A phenylalanine set among the lysines and arginines of a helix marked the binding site on the target, the ribonuclease P protein component from the Parcubacteria group. All structures and binding outcomes described here came from computation, and none was measured.

Target sequence: MLPKQYRLTKDRDFKFIFRKGRNCFKGEFGIKFLKNNLDVSRFGFVVSNKIAKKANKRNLIKRRLREIIRKNLSNIEVGLDVMIMARLEIKKLNFFELKEKLERTLWQIRILN

Starting binder sequence: NEEEEEEELDKKELELISPDGKETFIMTRGKAREILKALIEAGDNEGANYLMEAMYKSIPMDTFADIFAEVQ

That phenylalanine, Phe18, lay beside the target's Phe14, Phe25 and Met85. The binder's third and fourth helices covered this patch, and the fourth reached on to the target loop from Ser48 to Lys53. Each candidate was made from, and compared with, the best design so far, termed the parent.

## Candidate 1: E53R

The binder's Glu53, in the third helix, rested against the target's Arg19. With E53R, predicted binding fell sharply. No reliable complex was obtained, so the new contacts were unknown. A positive charge beside the target's Lys15 and Arg19 was probably repelled.

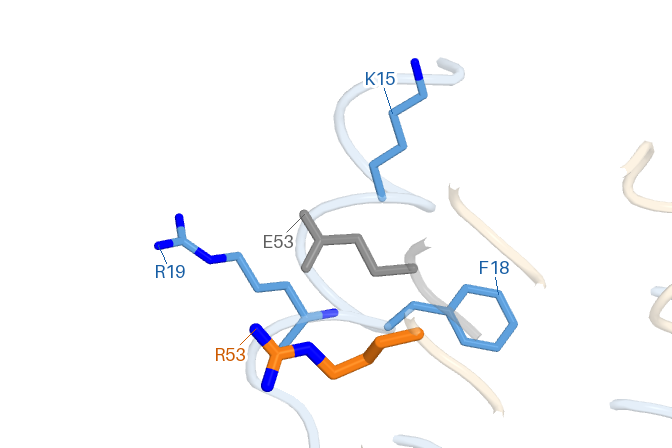
E53R near the target's Lys15, Phe18 and Arg19, with the old side chain gray, the new one orange and target residues blue. Each close-up shows one of several predicted models, with close polar atoms joined by dashes; the text goes by what most predictions agree on, which may be fewer bonds.

## Candidate 2: E6R/D62N

The binder's Glu6, in the first helix, formed a salt bridge with the target's Lys50, while Asp62, in the fourth, grazed the target's Asn49. Following E6R/D62N, the modelled complex was about as stable, and the parent was retained. Arg6 found no lasting partner and Asn62 remained marginal, suggesting that neither acidic group contributed much.

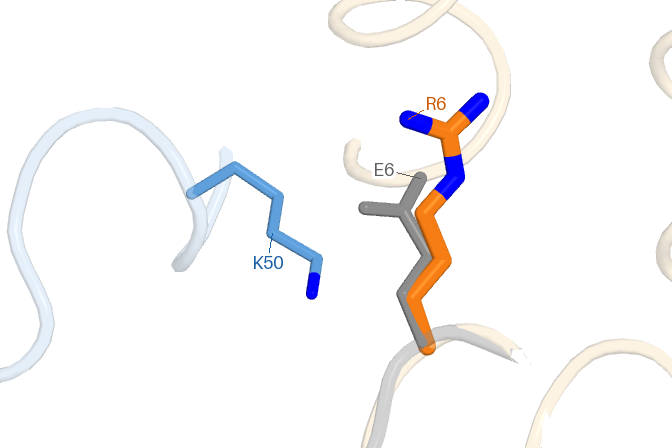
E6R beside the target's Lys50.

## Candidate 3: E53Y

Tyrosine replaced the binder's Glu53, which had leaned on the target's Arg19. Once E53Y was made, the predicted interaction was strengthened, and this candidate became the parent. Tyr53 packed against the target's Lys15, Phe18 and Arg19. An uncharged ring can lie along the aliphatic stems of basic side chains, and this broader contact apparently outweighed the lost negative charge.

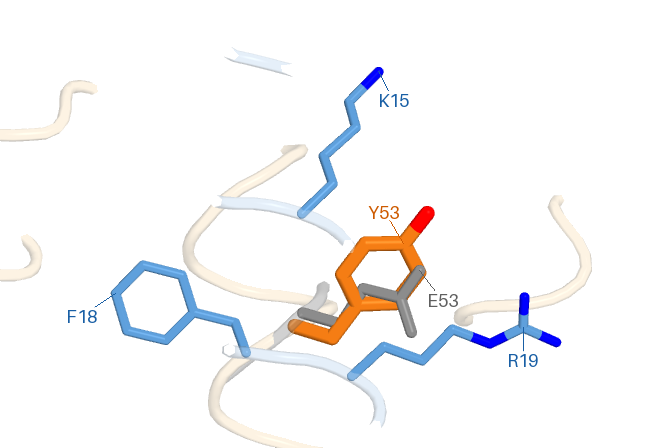
E53Y with the target's Lys15, Phe18 and Arg19.

## Candidate 4: M52R

The binder's Met52, in the third helix, lay against the target's Phe25 and Lys32. Computed binding dropped steeply with M52R. The chains could not be placed together with confidence, plausibly because arginine brought a charge onto a nonpolar patch next to a lysine.

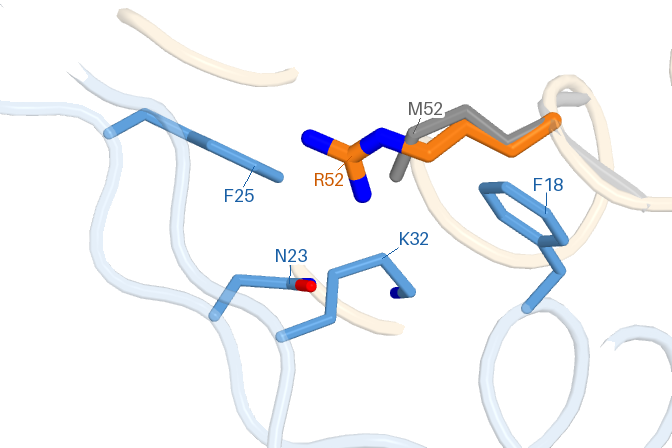
M52R, superimposed on the earlier complex, with the target's Phe18, Asn23, Phe25 and Lys32.

## Candidate 5: M52E/M61W

The binder's Met52 touched the target's Phe25 and Lys32, and Met61, in the fourth helix, touched the target's Val46. Following M52E/M61W, the complex was predicted to be much less stable. Glu52 formed a salt bridge with Lys32 but lost Phe25, while Trp61 contacted Val46 and the target's Phe18. The ion pair may have been poor compensation for nonpolar packing, although the bulky tryptophan could also have been responsible.

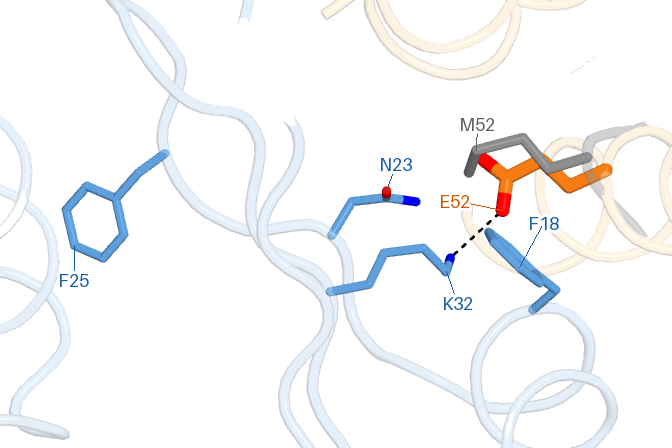
M52E with the target's Phe18, Asn23, Phe25 and Lys32.

## Candidate 6: Y56Q

The binder's Tyr56, in the third helix, hydrogen-bonded to the target's Asp11 and packed against Asp11, Phe14, Lys15 and Phe18. Once Y56Q was made, the modelled interaction was severely undermined. No dependable arrangement emerged. Glutamine can form hydrogen bonds, but presumably could not replace the ring's broad surface.

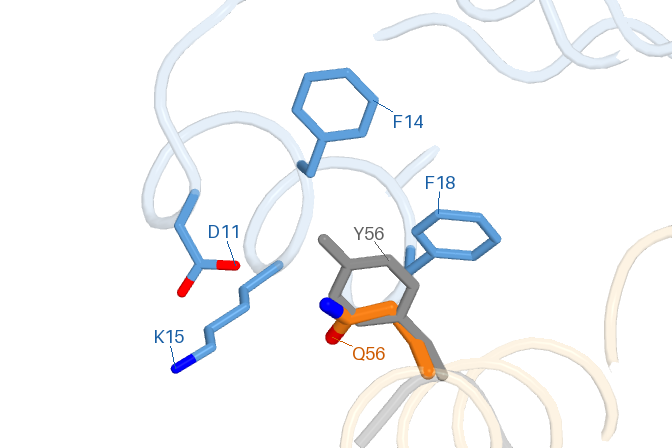
Y56Q among the target's Asp11, Phe14, Lys15 and Phe18.

## Candidate 7: M52A

Alanine replaced the binder's Met52, which had spanned the target's Phe25 and Lys32. Predicted binding went far down with M52A, and the binder's placement became uncertain. Since no charge was introduced, the result suggested that methionine's nonpolar bulk was itself needed.

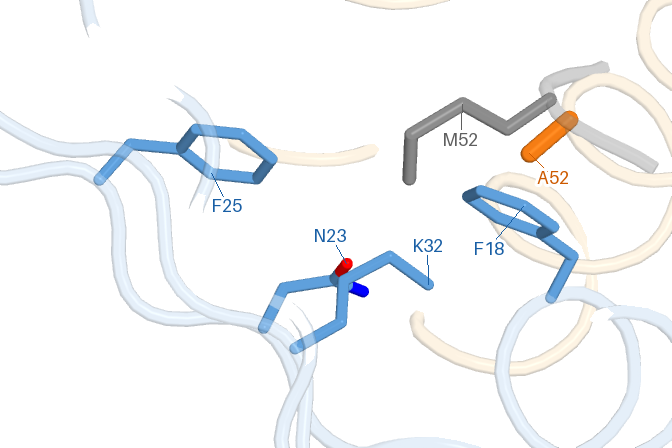
M52A near the target's Phe18, Asn23, Phe25 and Lys32.

## Candidate 8: D62R/D66Y

In the binder's fourth helix, Asp62 only brushed the target's Asn49, whereas Asp66 hydrogen-bonded to the target's Ser48 and the backbone of Asn49 and Lys50, also packing against Lys50. Following D62R/D66Y, the computed complex was far less stable. Arg62 made no persistent contact. Tyr66 kept the Lys50 packing and a backbone-mediated bond to Ser48, but lost the bonds to Asn49 and Lys50. That loss was a likely cause, though the added positive charge may have contributed.

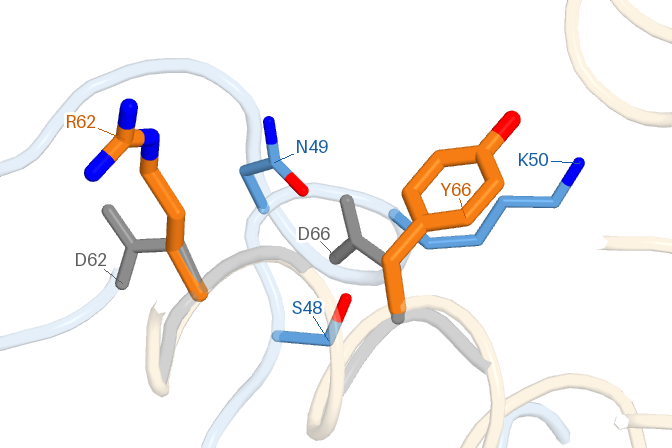
D62R/D66Y beside the target's Ser48, Asn49 and Lys50.

## Candidate 9: E70Q

The binder's Glu70, late in the fourth helix, packed against the target's Lys50 and formed a salt bridge with it. Once E70Q was made, the predicted interaction was strengthened, and the substitution was carried forward. Gln70 touched Lys50 and the target's Leu88. Elsewhere, the binder's Met52 gained the target's Phe18 and Met85, and its Phe68 gained Arg87, while its Glu2 lost a salt bridge to the target's Lys53. A neutral amide perhaps let the helix settle closer to the nonpolar surface.

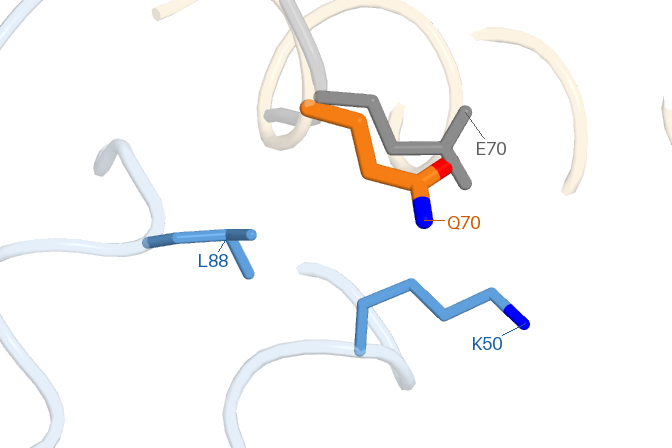
E70Q with the target's Lys50 and Leu88.

## Candidate 10: N49M

The binder's Asn49, in the third helix, hydrogen-bonded to the target's Asn23 and Lys32 and the backbone of Arg19 and Gly21, and packed against Arg19. Expected binding fell heavily with N49M. No credible complex was found, probably because methionine could not reproduce an amide's network of donated and accepted hydrogen bonds.

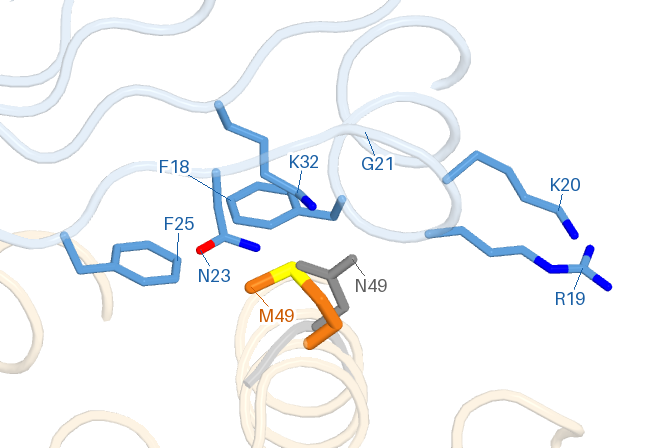
N49M with target residues including Arg19, Gly21, Asn23 and Lys32.

## Candidate 11: A48L/A69V

The binder's Ala48, in the third helix, scarcely reached the target's Asn23 and Phe25. Ala69, in the fourth, packed against the target's Leu88 and shared a backbone hydrogen bond with it. Following A48L/A69V, the modelled complex was more stable, and this candidate became the parent. Leu48 packed against Asn23 and Phe25, while Val69 contacted the target's Ser48, Lys50, Ile51, Arg87 and Leu88, without the backbone bond. Both seemed to fill space left by alanine, but their contributions could not be separated.

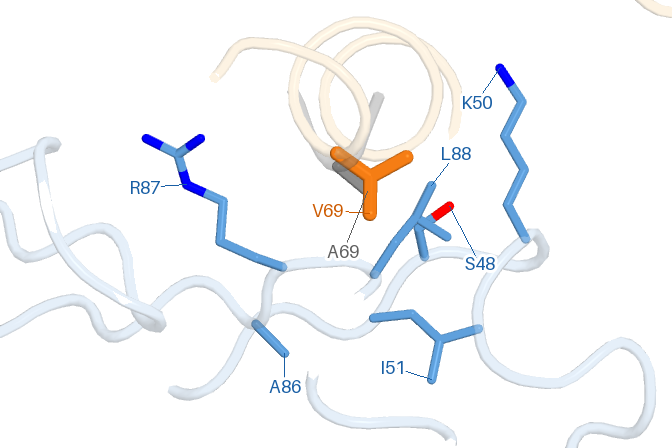
A69V with target residues including Ser48, Lys50, Ile51, Arg87 and Leu88.

## Candidate 12: E6K/Y56Q

The binder's Glu6 paired with the target's Lys50. Tyr56 covered the target's Asp11, Phe14, Lys15 and Phe18, now hydrogen-bonding to the Asp11 backbone. Once E6K/Y56Q was made, the predicted interaction was undermined. Lys6 had no stable contact, and Gln56 retained only Phe18. Given the earlier tolerance of arginine at position 6, the missing ring was the likelier cause.

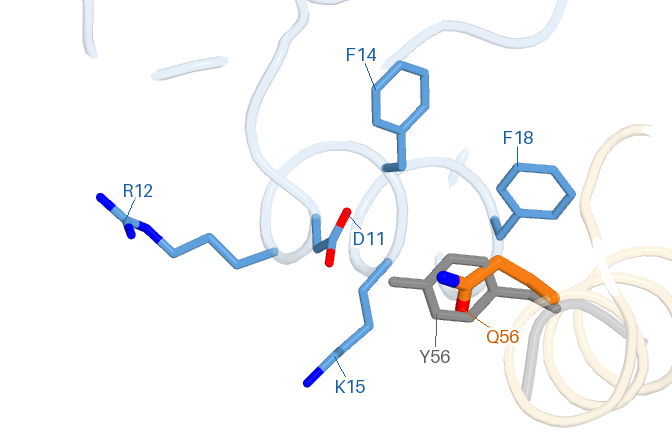
Y56Q with the target's Asp11, Arg12, Phe14, Lys15 and Phe18.

## Candidate 13: N49W/Y56Q

The binder's Asn49 hydrogen-bonded to the target's Gly21, Asn23 and Lys32 and touched Arg19 and Lys20, while Tyr56 lay across the target helix from Asp11 to Phe18. Computed binding declined drastically with N49W/Y56Q. The model gave no trustworthy complex. Both positions had been sensitive individually, so lost hydrogen bonds and lost aromatic packing may both have mattered.

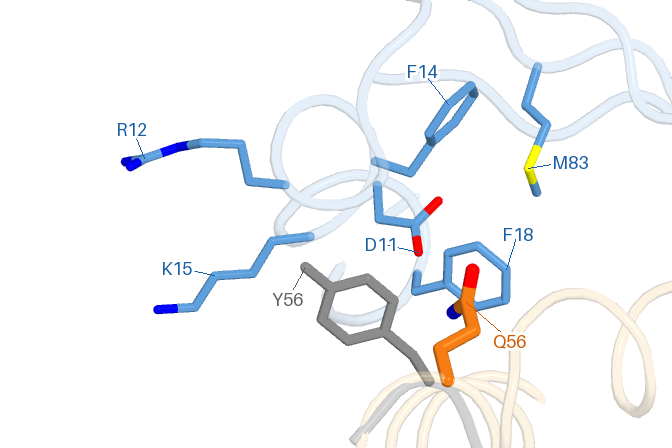
Y56Q, overlaid on the earlier complex, with target residues including Asp11, Phe14, Lys15 and Phe18.

## Candidate 14: F68L/V71I

The binder's Phe68, in the fourth helix, packed against the target's Phe25 and Met85, and Val71, in the following loop, made a backbone hydrogen bond with the target's Arg87. Following F68L/V71I, the predicted complex was much less stable. Leu68 only skimmed Met85, and Ile71 touched Phe25 instead of bonding to Arg87. Leucine was probably too small to replace the ring, although neither substitution was tested alone.

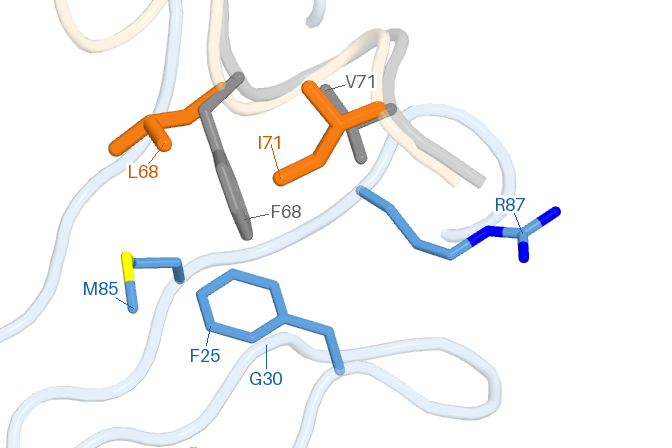
F68L/V71I with the target's Phe25, Gly30, Met85 and Arg87.

## Candidate 15: D66L

The binder's Asp66 hydrogen-bonded to the target's Ser48 and the backbone of its Asn49. Once D66L was made, the modelled interaction was weakened. Leu66 rested against the target's Asn49 and Lys50 without those bonds. As with tyrosine here, packing seemed an inadequate substitute for a carboxylate engaging the loop.

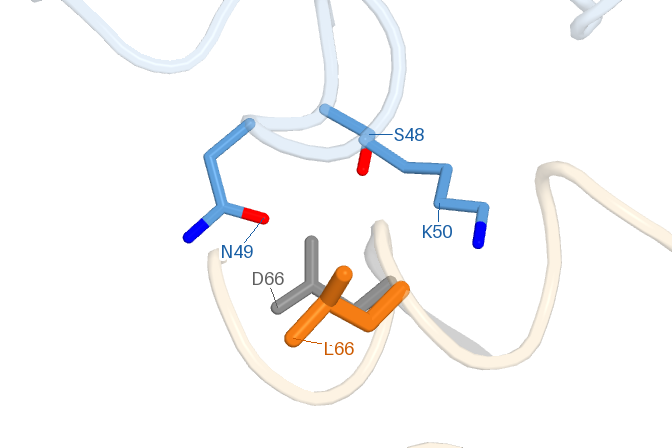
D66L beside the target's Ser48, Asn49 and Lys50.

## Candidate 16: Y56D

Aspartate replaced the binder's Tyr56, which had contacted the target's Asp11, Phe14, Lys15 and Phe18. Predicted binding went down markedly with Y56D. Asp56 formed a salt bridge with Lys15 and touched Phe18, but lost Asp11 and Phe14. Charge pairing apparently could not make up for the ring, and nearby Asp11 may have repelled the new carboxylate.

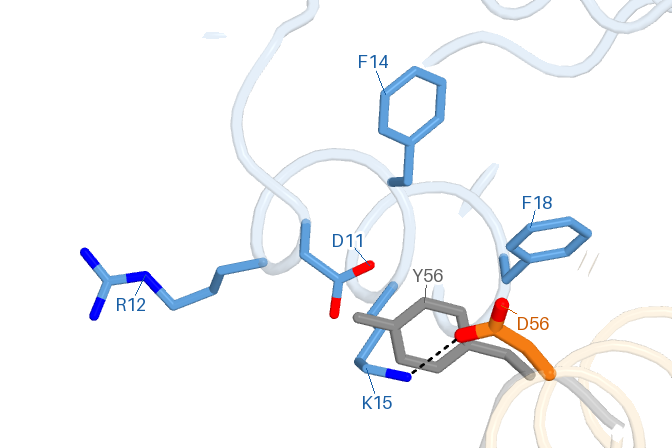
Y56D with the target's Asp11, Arg12, Phe14, Lys15 and Phe18.

## Candidate 17: L48F

The binder's Leu48 sat against the target's Asn23 and Phe25. Following L48F, the computed complex was far less stable. Phe48 kept both contacts, but the binder's neighbouring Met52 lost the target's Phe25 and Lys32 and reached Met85 instead. The larger ring seemed to have crowded the methionine out of position.

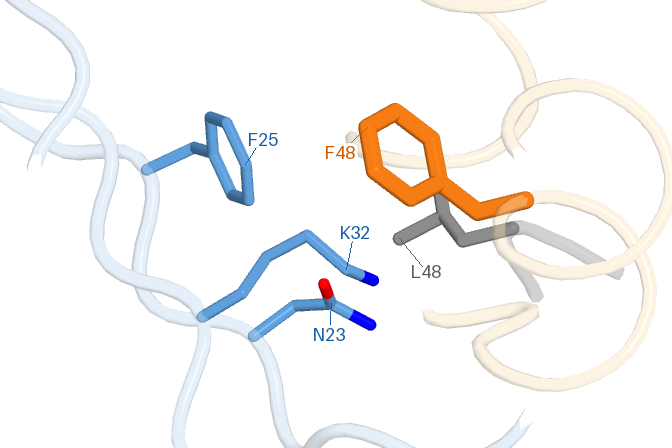
L48F with the target's Asn23, Phe25 and Lys32.

## Candidate 18: L48V/Y56F

The binder's Leu48 touched the target's Asn23 and Phe25, and Tyr56 combined ring packing with a hydrogen bond to the target's Asp11 backbone. Once L48V/Y56F was made, the predicted interaction was undermined. Val48 reached only Phe25, while Phe56 preserved the packing but lacked the hydroxyl for the bond. Either loss could have explained the decline.

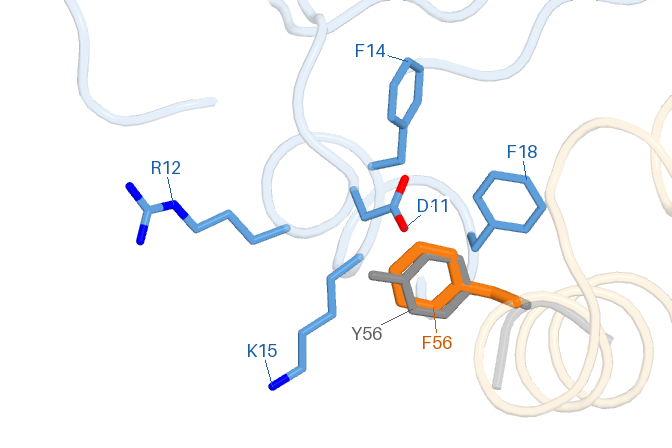
Y56F with the target's Asp11, Arg12, Phe14, Lys15 and Phe18.

## Candidate 19: E6Q

The binder's Glu6 lay against the target's Lys50 in a salt bridge. Expected binding stayed essentially level with E6Q, and the parent was kept. Gln6 hydrogen-bonded to Lys50, again suggesting that this peripheral charge mattered little.

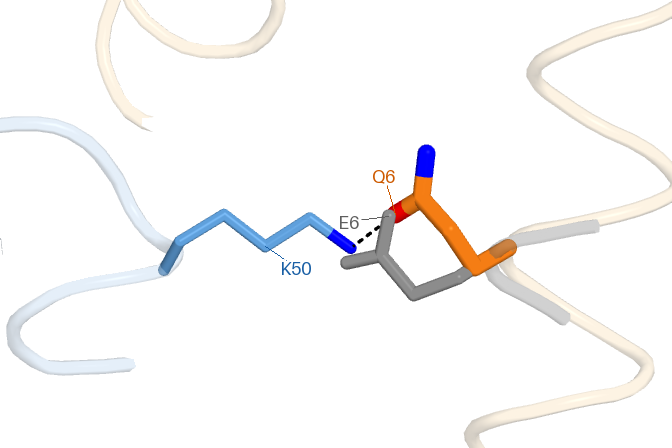
E6Q beside the target's Lys50.

## The final design and the target's preferences

The best design was candidate 11, carrying A48L/E53Y/A69V/E70Q. Its predicted binding far exceeded that of the starting design, and its interface was modelled with confidence.

Final binder sequence: NEEEEEEELDKKELELISPDGKETFIMTRGKAREILKALIEAGDNEGLNYLMYAMYKSIPMDTFADIFVQVQ

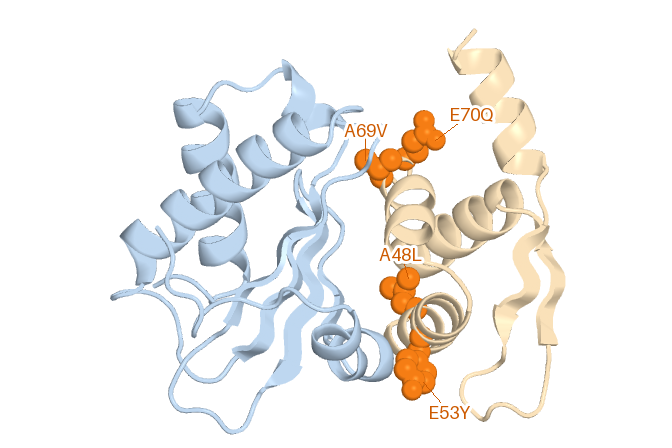
The final complex, with the target pale blue, the binder pale orange and side chains that differ from the start as orange spheres.

The predictions favored broad, uncharged packing over the target's phenylalanines. On the binder, this meant tyrosines at 53 and 56 against the helix bearing Phe18, methionine at 52 between Phe18, Phe25 and Lys32, and probably phenylalanine at 68 against Phe25 and Met85. Leucine at 48 and valine at 69 were favored as a pair, and neutral glutamine was preferred to glutamate at 70. Two short polar side chains appeared to anchor the edges: the binder's Asn49 near the target's Gly21, Asn23 and Lys32, and its Asp66 at the target's Ser48 and Asn49.

The predictions disfavored arginine at 52 or 53, alanine at 52, a polar replacement for the ring at 56, phenylalanine at 48, and nonpolar replacements for either anchor. Although the site was rich in basic residues, salt bridges at 6 and 70 seemed dispensable, and new ones at 52 and 56 did not make up for lost packing.